The starting design was a nanobody (VHH) of 117 residues, modelled against an antibiotic biosynthesis monooxygenase from a Flavobacteriales bacterium. Computed interface scores, not experiments, underlie every statement about binding here, and the structures are likewise predictions. Numbering runs sequentially along each chain rather than following an antibody scheme.

Target sequence: MFAKTPKPPYFTVVFTSQRTRVEEGYTEMNDSLWNDAQKLGGFLGSESLRNEDGFGVTVLYFKDMETIQEWSKYQKHLRTKEMGKRKWYEGYRVRIGKVEREYGMG

Starting nanobody: QVQLVESGGGLVQSGDSLRLSCTASGRTESIFLMGWYRQAPGKRRELVADITRGGSASYADSVKGRFTISRDNTKDTVYLQMNSLKPEDTAVYYCNAFDAEDLTLYWGKGTQVTVSS

All three binder CDRs reached a surface made of helix, strand and loop. In CDR1, F32 lay against target F11, M65, I96, G97 and K98, with L33 beside it on F11 and M65. CDR2 was more polar: binder T52 rested on target K98, S56 and S58 hydrogen-bonded to that lysine, and S56 also bonded to target E100. In CDR3, F98 met target M65 and I68, while A100 and L103 covered target I96. Binder L103 and L105 lay along the helix, their backbones hydrogen-bonding to target S72 and Q69, respectively. Each mutant carried swaps in the binder alone and was compared with its parent, the best design up to that point.

The mutant F32L/S58G/L105F ranked far lower than the starting design. It could not be placed reliably on the target. The swaps removed a broadly packed ring, deleted a hydroxyl directed at target K98 and added bulk beside target E66, and any of these could have been responsible.

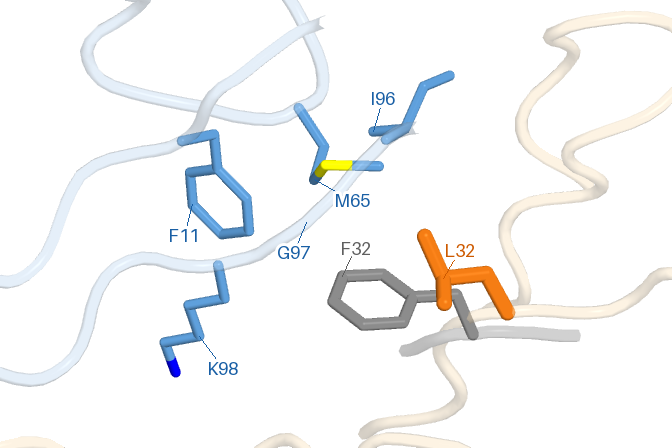
Binder swap F32L beside target F11, M65 and I96, with the old side chain gray, the new one orange and target residues blue. Only one of the repeated predictions is pictured each time, with dashes for its possible hydrogen bonds; a bond that most other predictions lack is treated as absent in the text.

Predicted binding was also much weaker for F32L/D50L/S56F, whose position on the target was uncertain. Besides repeating F32L, it put hydrophobic groups in place of an acid and a hydroxyl near target K98, plausibly leaving that charge short of polar partners.

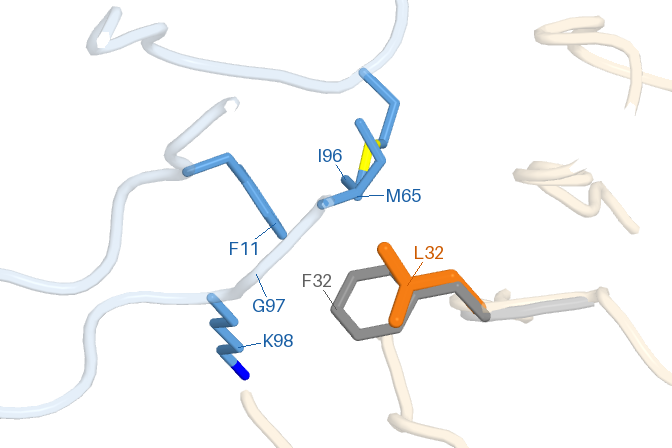
F32L laid onto the parent's pose, with target F11, M65, I96 and K98.

S58G/F98S/L103V was predicted to impair binding severely. No dependable complex emerged. Serine could hardly cover target M65 and I68 as the phenylalanine had, and valine offered less reach toward target I96, although neither effect was separable from the loss of binder S58.

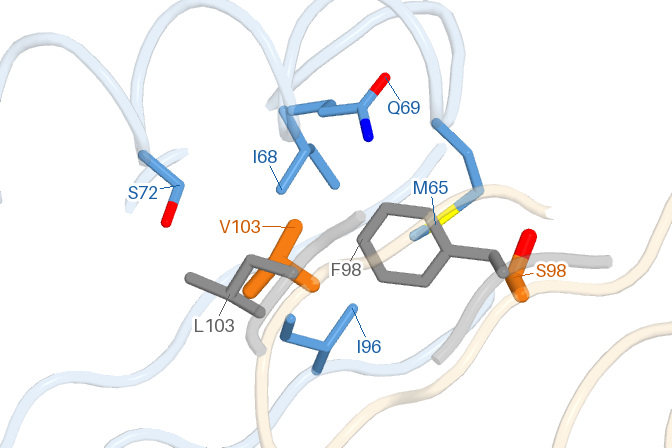
L103V and F98S with target M65, I68, S72 and I96.

The single swap L33G ranked higher and became the parent. Leucine had packed on target F11 and M65, whereas glycine only grazed M65, but binder D50 now settled against M65 and S56 against target K98. Removing the leucine may have let CDR2 seat more closely.

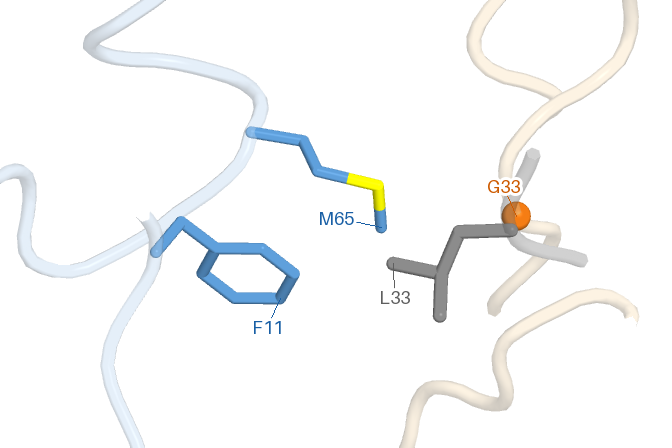
L33G with target F11 and M65.

On this new parent, F32W/G33Y/S56E ranked much lower. The mutant had no trustworthy placement. Adjacent large rings may have crowded the patch around target F11 and M65, and the glutamate, though complementary to target K98, brought a like charge near target E100.

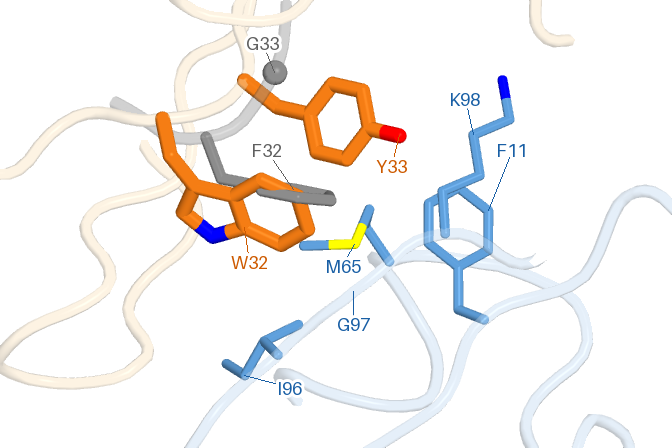
F32W and G33Y with target F11, M65 and I96.

S56H alone was predicted to impair binding. Histidine kept the backbone hydrogen bond to target K98 and leaned on target E100, but lost the serine's side-chain bonds to both. A new salt bridge from binder D50 to K98 did not compensate, suggesting that the small hydroxyl suited this charged pair better than a ring.

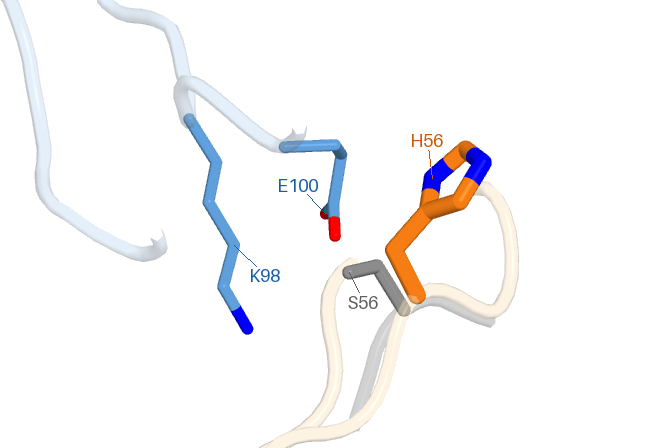
S56H with target K98 and E100.

Predicted binding was stronger for G33Y/L103M/T104I, which was carried forward. Tyrosine restored packing on target F11 and M65, while binder D50 lost its hold on M65. Methionine kept the leucine's contacts with target S72 and I96 without the backbone hydrogen bond, and I104, like the threonine, only brushed target Q69. Binder S56 also gained packing on target E100, and F98 on I96. Better coverage of the hydrophobic patch is a plausible explanation, but no swap was isolated.

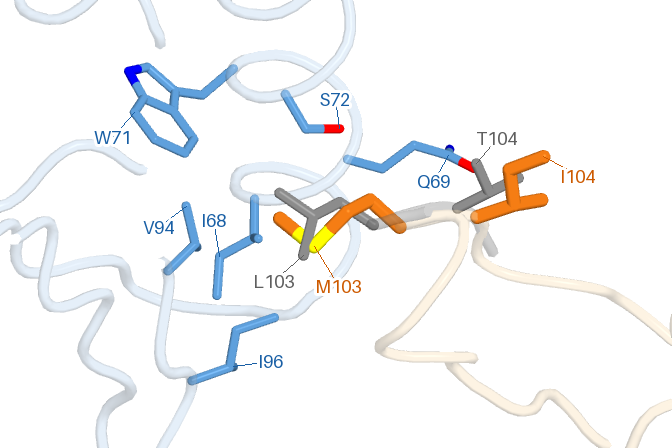
L103M and T104I with target Q69, S72 and I96.

S56G/A100T/M103L ranked below this parent. Glycine retained only the backbone bond to target K98, leucine touched target S72 but no longer packed on I96, and threonine remained as marginal as the alanine. The salt bridge between binder D50 and target K98 appeared again, apparently without offsetting these losses.

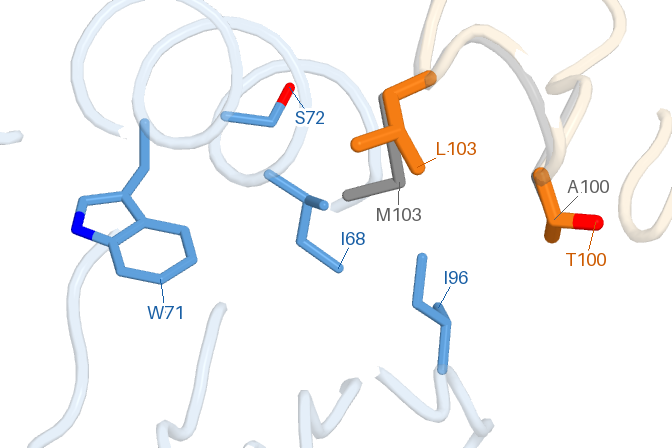
M103L and A100T with target I68, S72 and I96.

With Y33F/S58N/F98R, predicted binding weakened sharply. No reliable arrangement of the chains was found. Arginine placed a charge where a ring had met target M65, I68 and I96, a likely mismatch, though binder positions 33 and 58 also lost their hydroxyls.

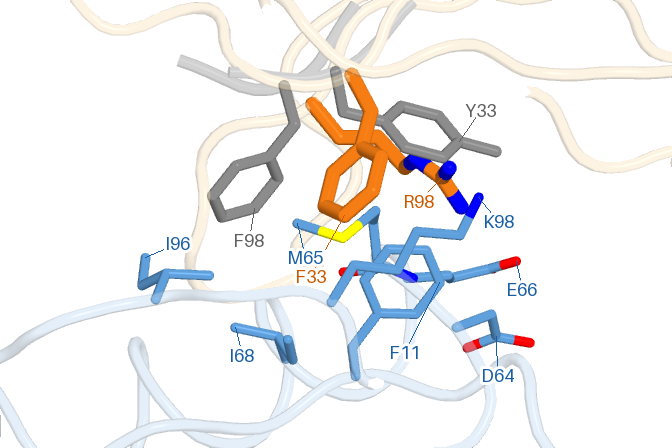
F98R and Y33F laid onto the parent's pose, with target F11, M65, I68 and I96.

F98L by itself ranked far lower, and the complex was no longer well defined. Because leucine is also hydrophobic, this suggested that the hollow formed by target M65, I68 and I96 needed the size or flat shape of phenylalanine. The ring may also have supported CDR3 itself.

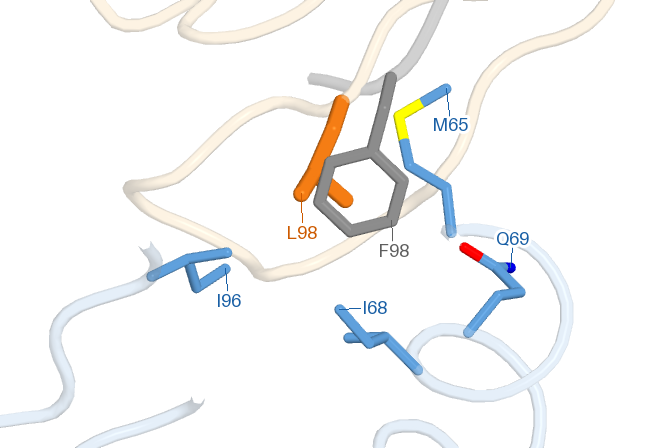
F98L with target M65, I68 and I96.

A large predicted loss of binding followed Y33W/S56W/S58Q. All three side chains grew, and the binder could not be positioned with confidence. Tryptophan and glutamine probably could not reproduce the short hydrogen bonds that the serines had made to target K98.

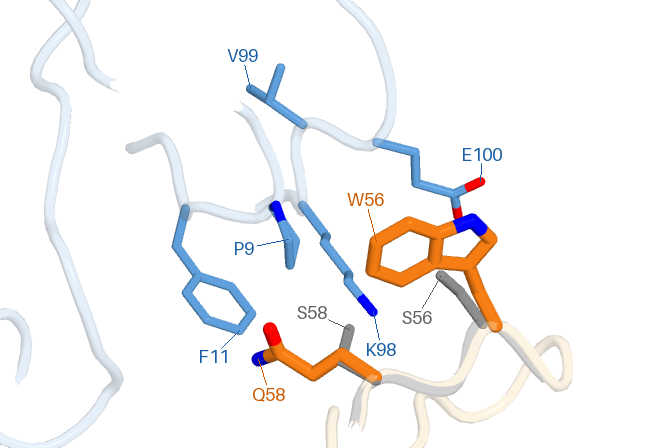
S56W and S58Q laid onto the parent's pose, with target P9, K98 and E100.

S58E/F98M/A100M likewise ranked far below the parent. Its docking was unresolved, so there was no evidence that glutamate paired with target K98. Exchanging the ring at binder position 98 for a flexible chain may have been enough, given the result for F98L.

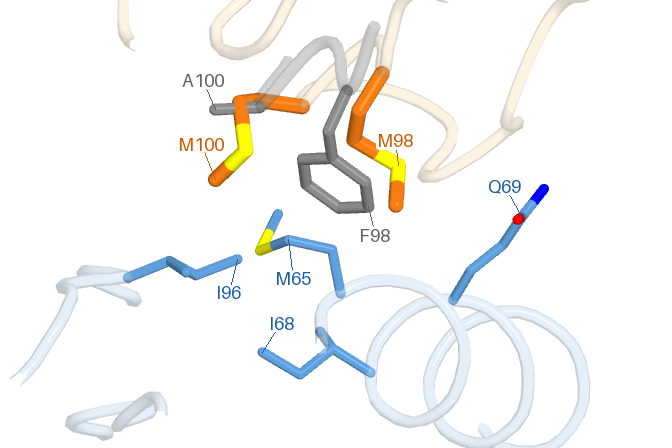
F98M and A100M with target M65, I68 and I96.

Y33L/S56G/M103L was predicted to impair binding greatly, although it kept a defined complex. Binder L33 still packed on target F11 and M65, and L103 on target S72 and I96, with the backbone bond to S72 restored. Binder F32 and D50 even gained contacts with target K98. Glycine, however, lost the hydrogen bonds to target K98 and E100, the clearest visible cost, though perhaps not the whole explanation.

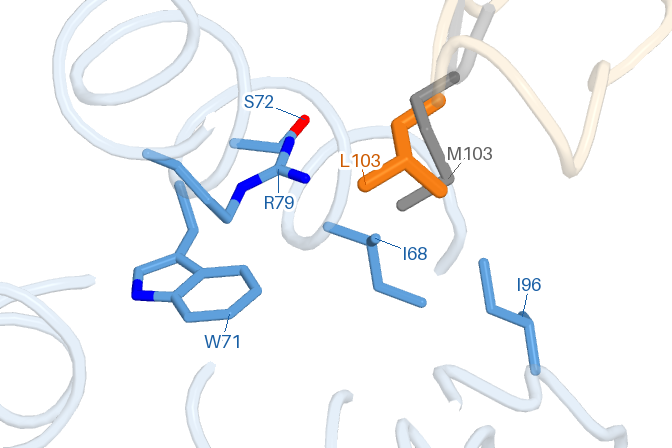
M103L with target I68, S72 and I96.

For Y33V/D50W/S58Y, predicted binding was much weaker. The model gave no credible placement. Valine shortened the side chain facing target F11 and M65, while large aromatics replaced small polar residues near target K98, where they may not have fitted.

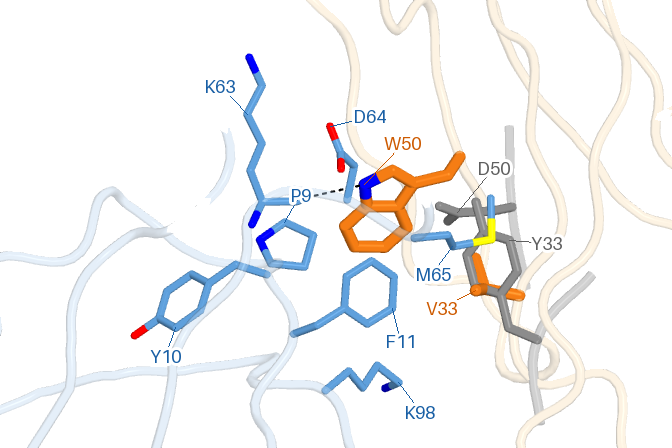
D50W and Y33V with target P9, F11, M65 and K98.

The combination S56A/S58E/L105F ranked far lower. It too lacked a settled binding position. Both serine hydroxyls serving target K98 were gone, and a rigid ring replaced the leucine lying against target M65 and E66, so the cause could have been at either edge of the interface.

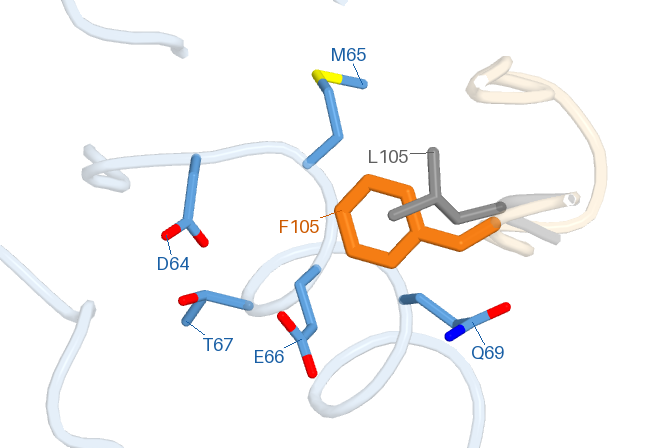
L105F laid onto the parent's pose, with target M65, E66 and Q69.

F32I/R53V/A100S was predicted to improve binding and became the parent. Isoleucine packed only on target I96, giving up the phenylalanine's contacts with F11, M65 and G97. Neither V53 nor S100 of the binder touched the target consistently, and packing was lost between binder S56 and target E100 and between binder F98 and target I96. The contacts therefore did not explain the gain; an effect on loop shape is possible.

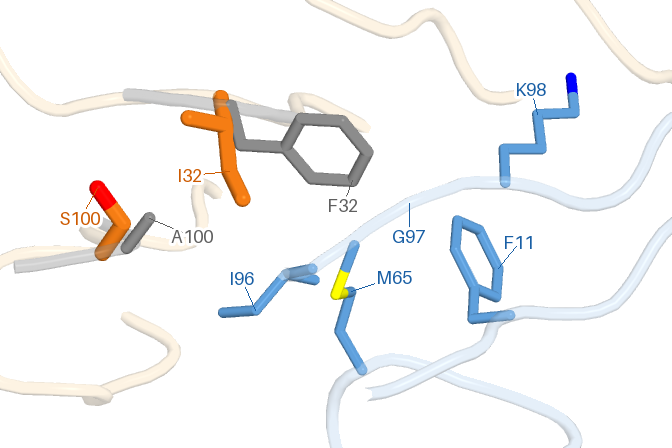
F32I and A100S with target F11, M65 and I96.

Against that design, T52I/A57L/F98L ranked much lower and yielded no dependable complex. It added hydrophobic bulk next to target K98 and removed the ring from target M65, I68 and Q69. F98L had already been damaging alone, so the CDR2 swaps could not be judged.

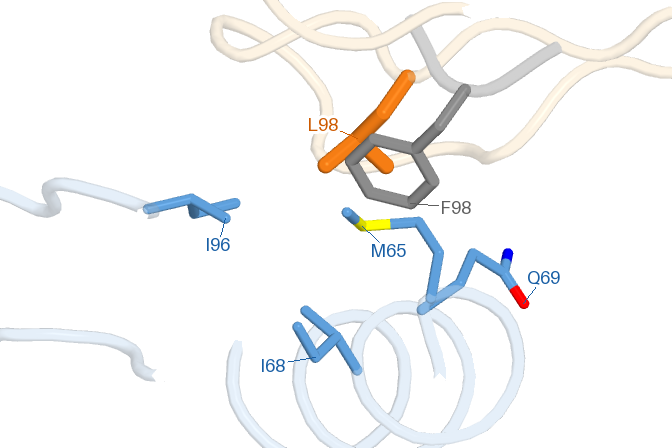
F98L with target M65, I68, Q69 and I96.

Predicted binding fell steeply with Y33L/S100A/M103L. These reversions to starting residues left the binder's placement in doubt. With isoleucine at binder position 32, coverage of target F11 and M65 may have depended more on the tyrosine, although the reversions were not separated.

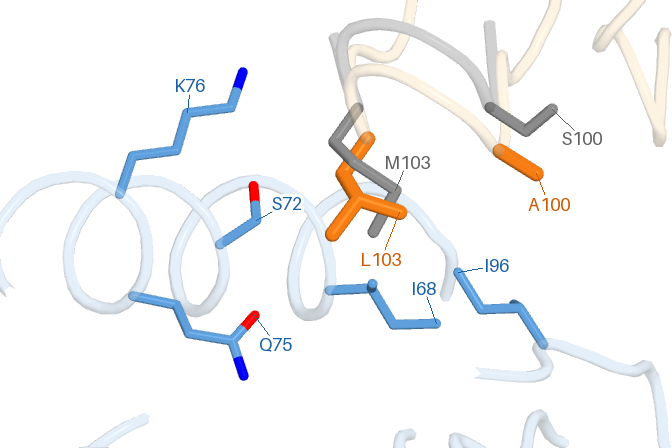
M103L and S100A with target I68, S72 and I96.

I32H/I104T/L105A was predicted to impair binding heavily. No convincing complex remained. Histidine brought polarity to target I96, and alanine was probably too short to replace the leucine on target M65 and E66; binder position 104 had only skimmed target Q69.

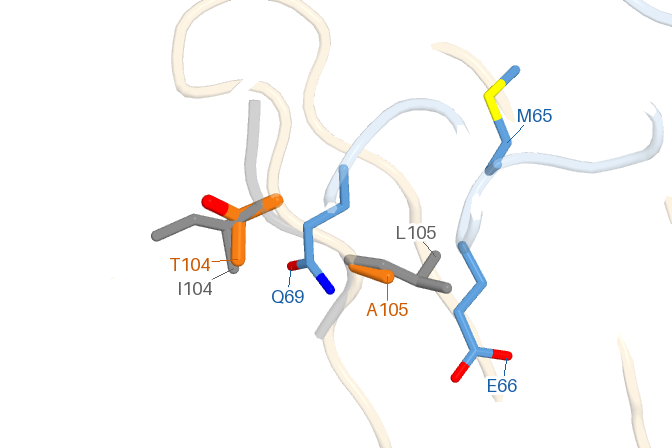
L105A and I104T laid onto the parent's pose, with target M65, E66 and Q69.

The best design overall was thus the F32I/R53V/A100S mutant, which differed from the start by F32I/L33Y/R53V/A100S/L103M/T104I. It ranked far higher than the starting design, and its interface was predicted with confidence. That interface included a salt bridge from binder framework residue R45 to target E66 and a backbone hydrogen bond from binder D102 to target K76.

Final nanobody: QVQLVESGGGLVQSGDSLRLSCTASGRTESIIYMGWYRQAPGKRRELVADITVGGSASYADSVKGRFTISRDNTKDTVYLQMNSLKPEDTAVYYCNAFDSEDMILYWGKGTQVTVSS

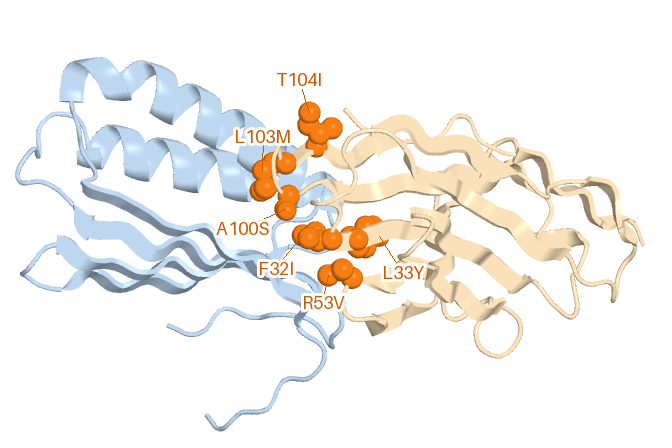
The final complex, with the target pale blue, the binder pale orange and side chains that differ from the start as orange spheres.

For this target, the predictions favored a closely fitted hydrophobic center with polar contacts at its edges. The clearest preference was for phenylalanine at binder position 98, over target M65 and I68, where even leucine was strongly disfavored. Around it, the best design used binder Y33 on target F11 and M65, I32 and M103 on target I96, and L105 along the target helix. These choices were supported only in combination, and glycine had outranked leucine at position 33, so more contact was not always better.

At target K98 and E100, the predictions favored small hydroxyl-bearing residues in CDR2: T52, S56 and S58. Every mutant that replaced either serine ranked lower, though only S56 was changed alone, and a salt bridge from binder D50 never made up for its loss. The changes to avoid, on this computed evidence, were removing the ring at binder position 98, stripping the CDR2 hydroxyls, and crowding the target's lysine with large side chains.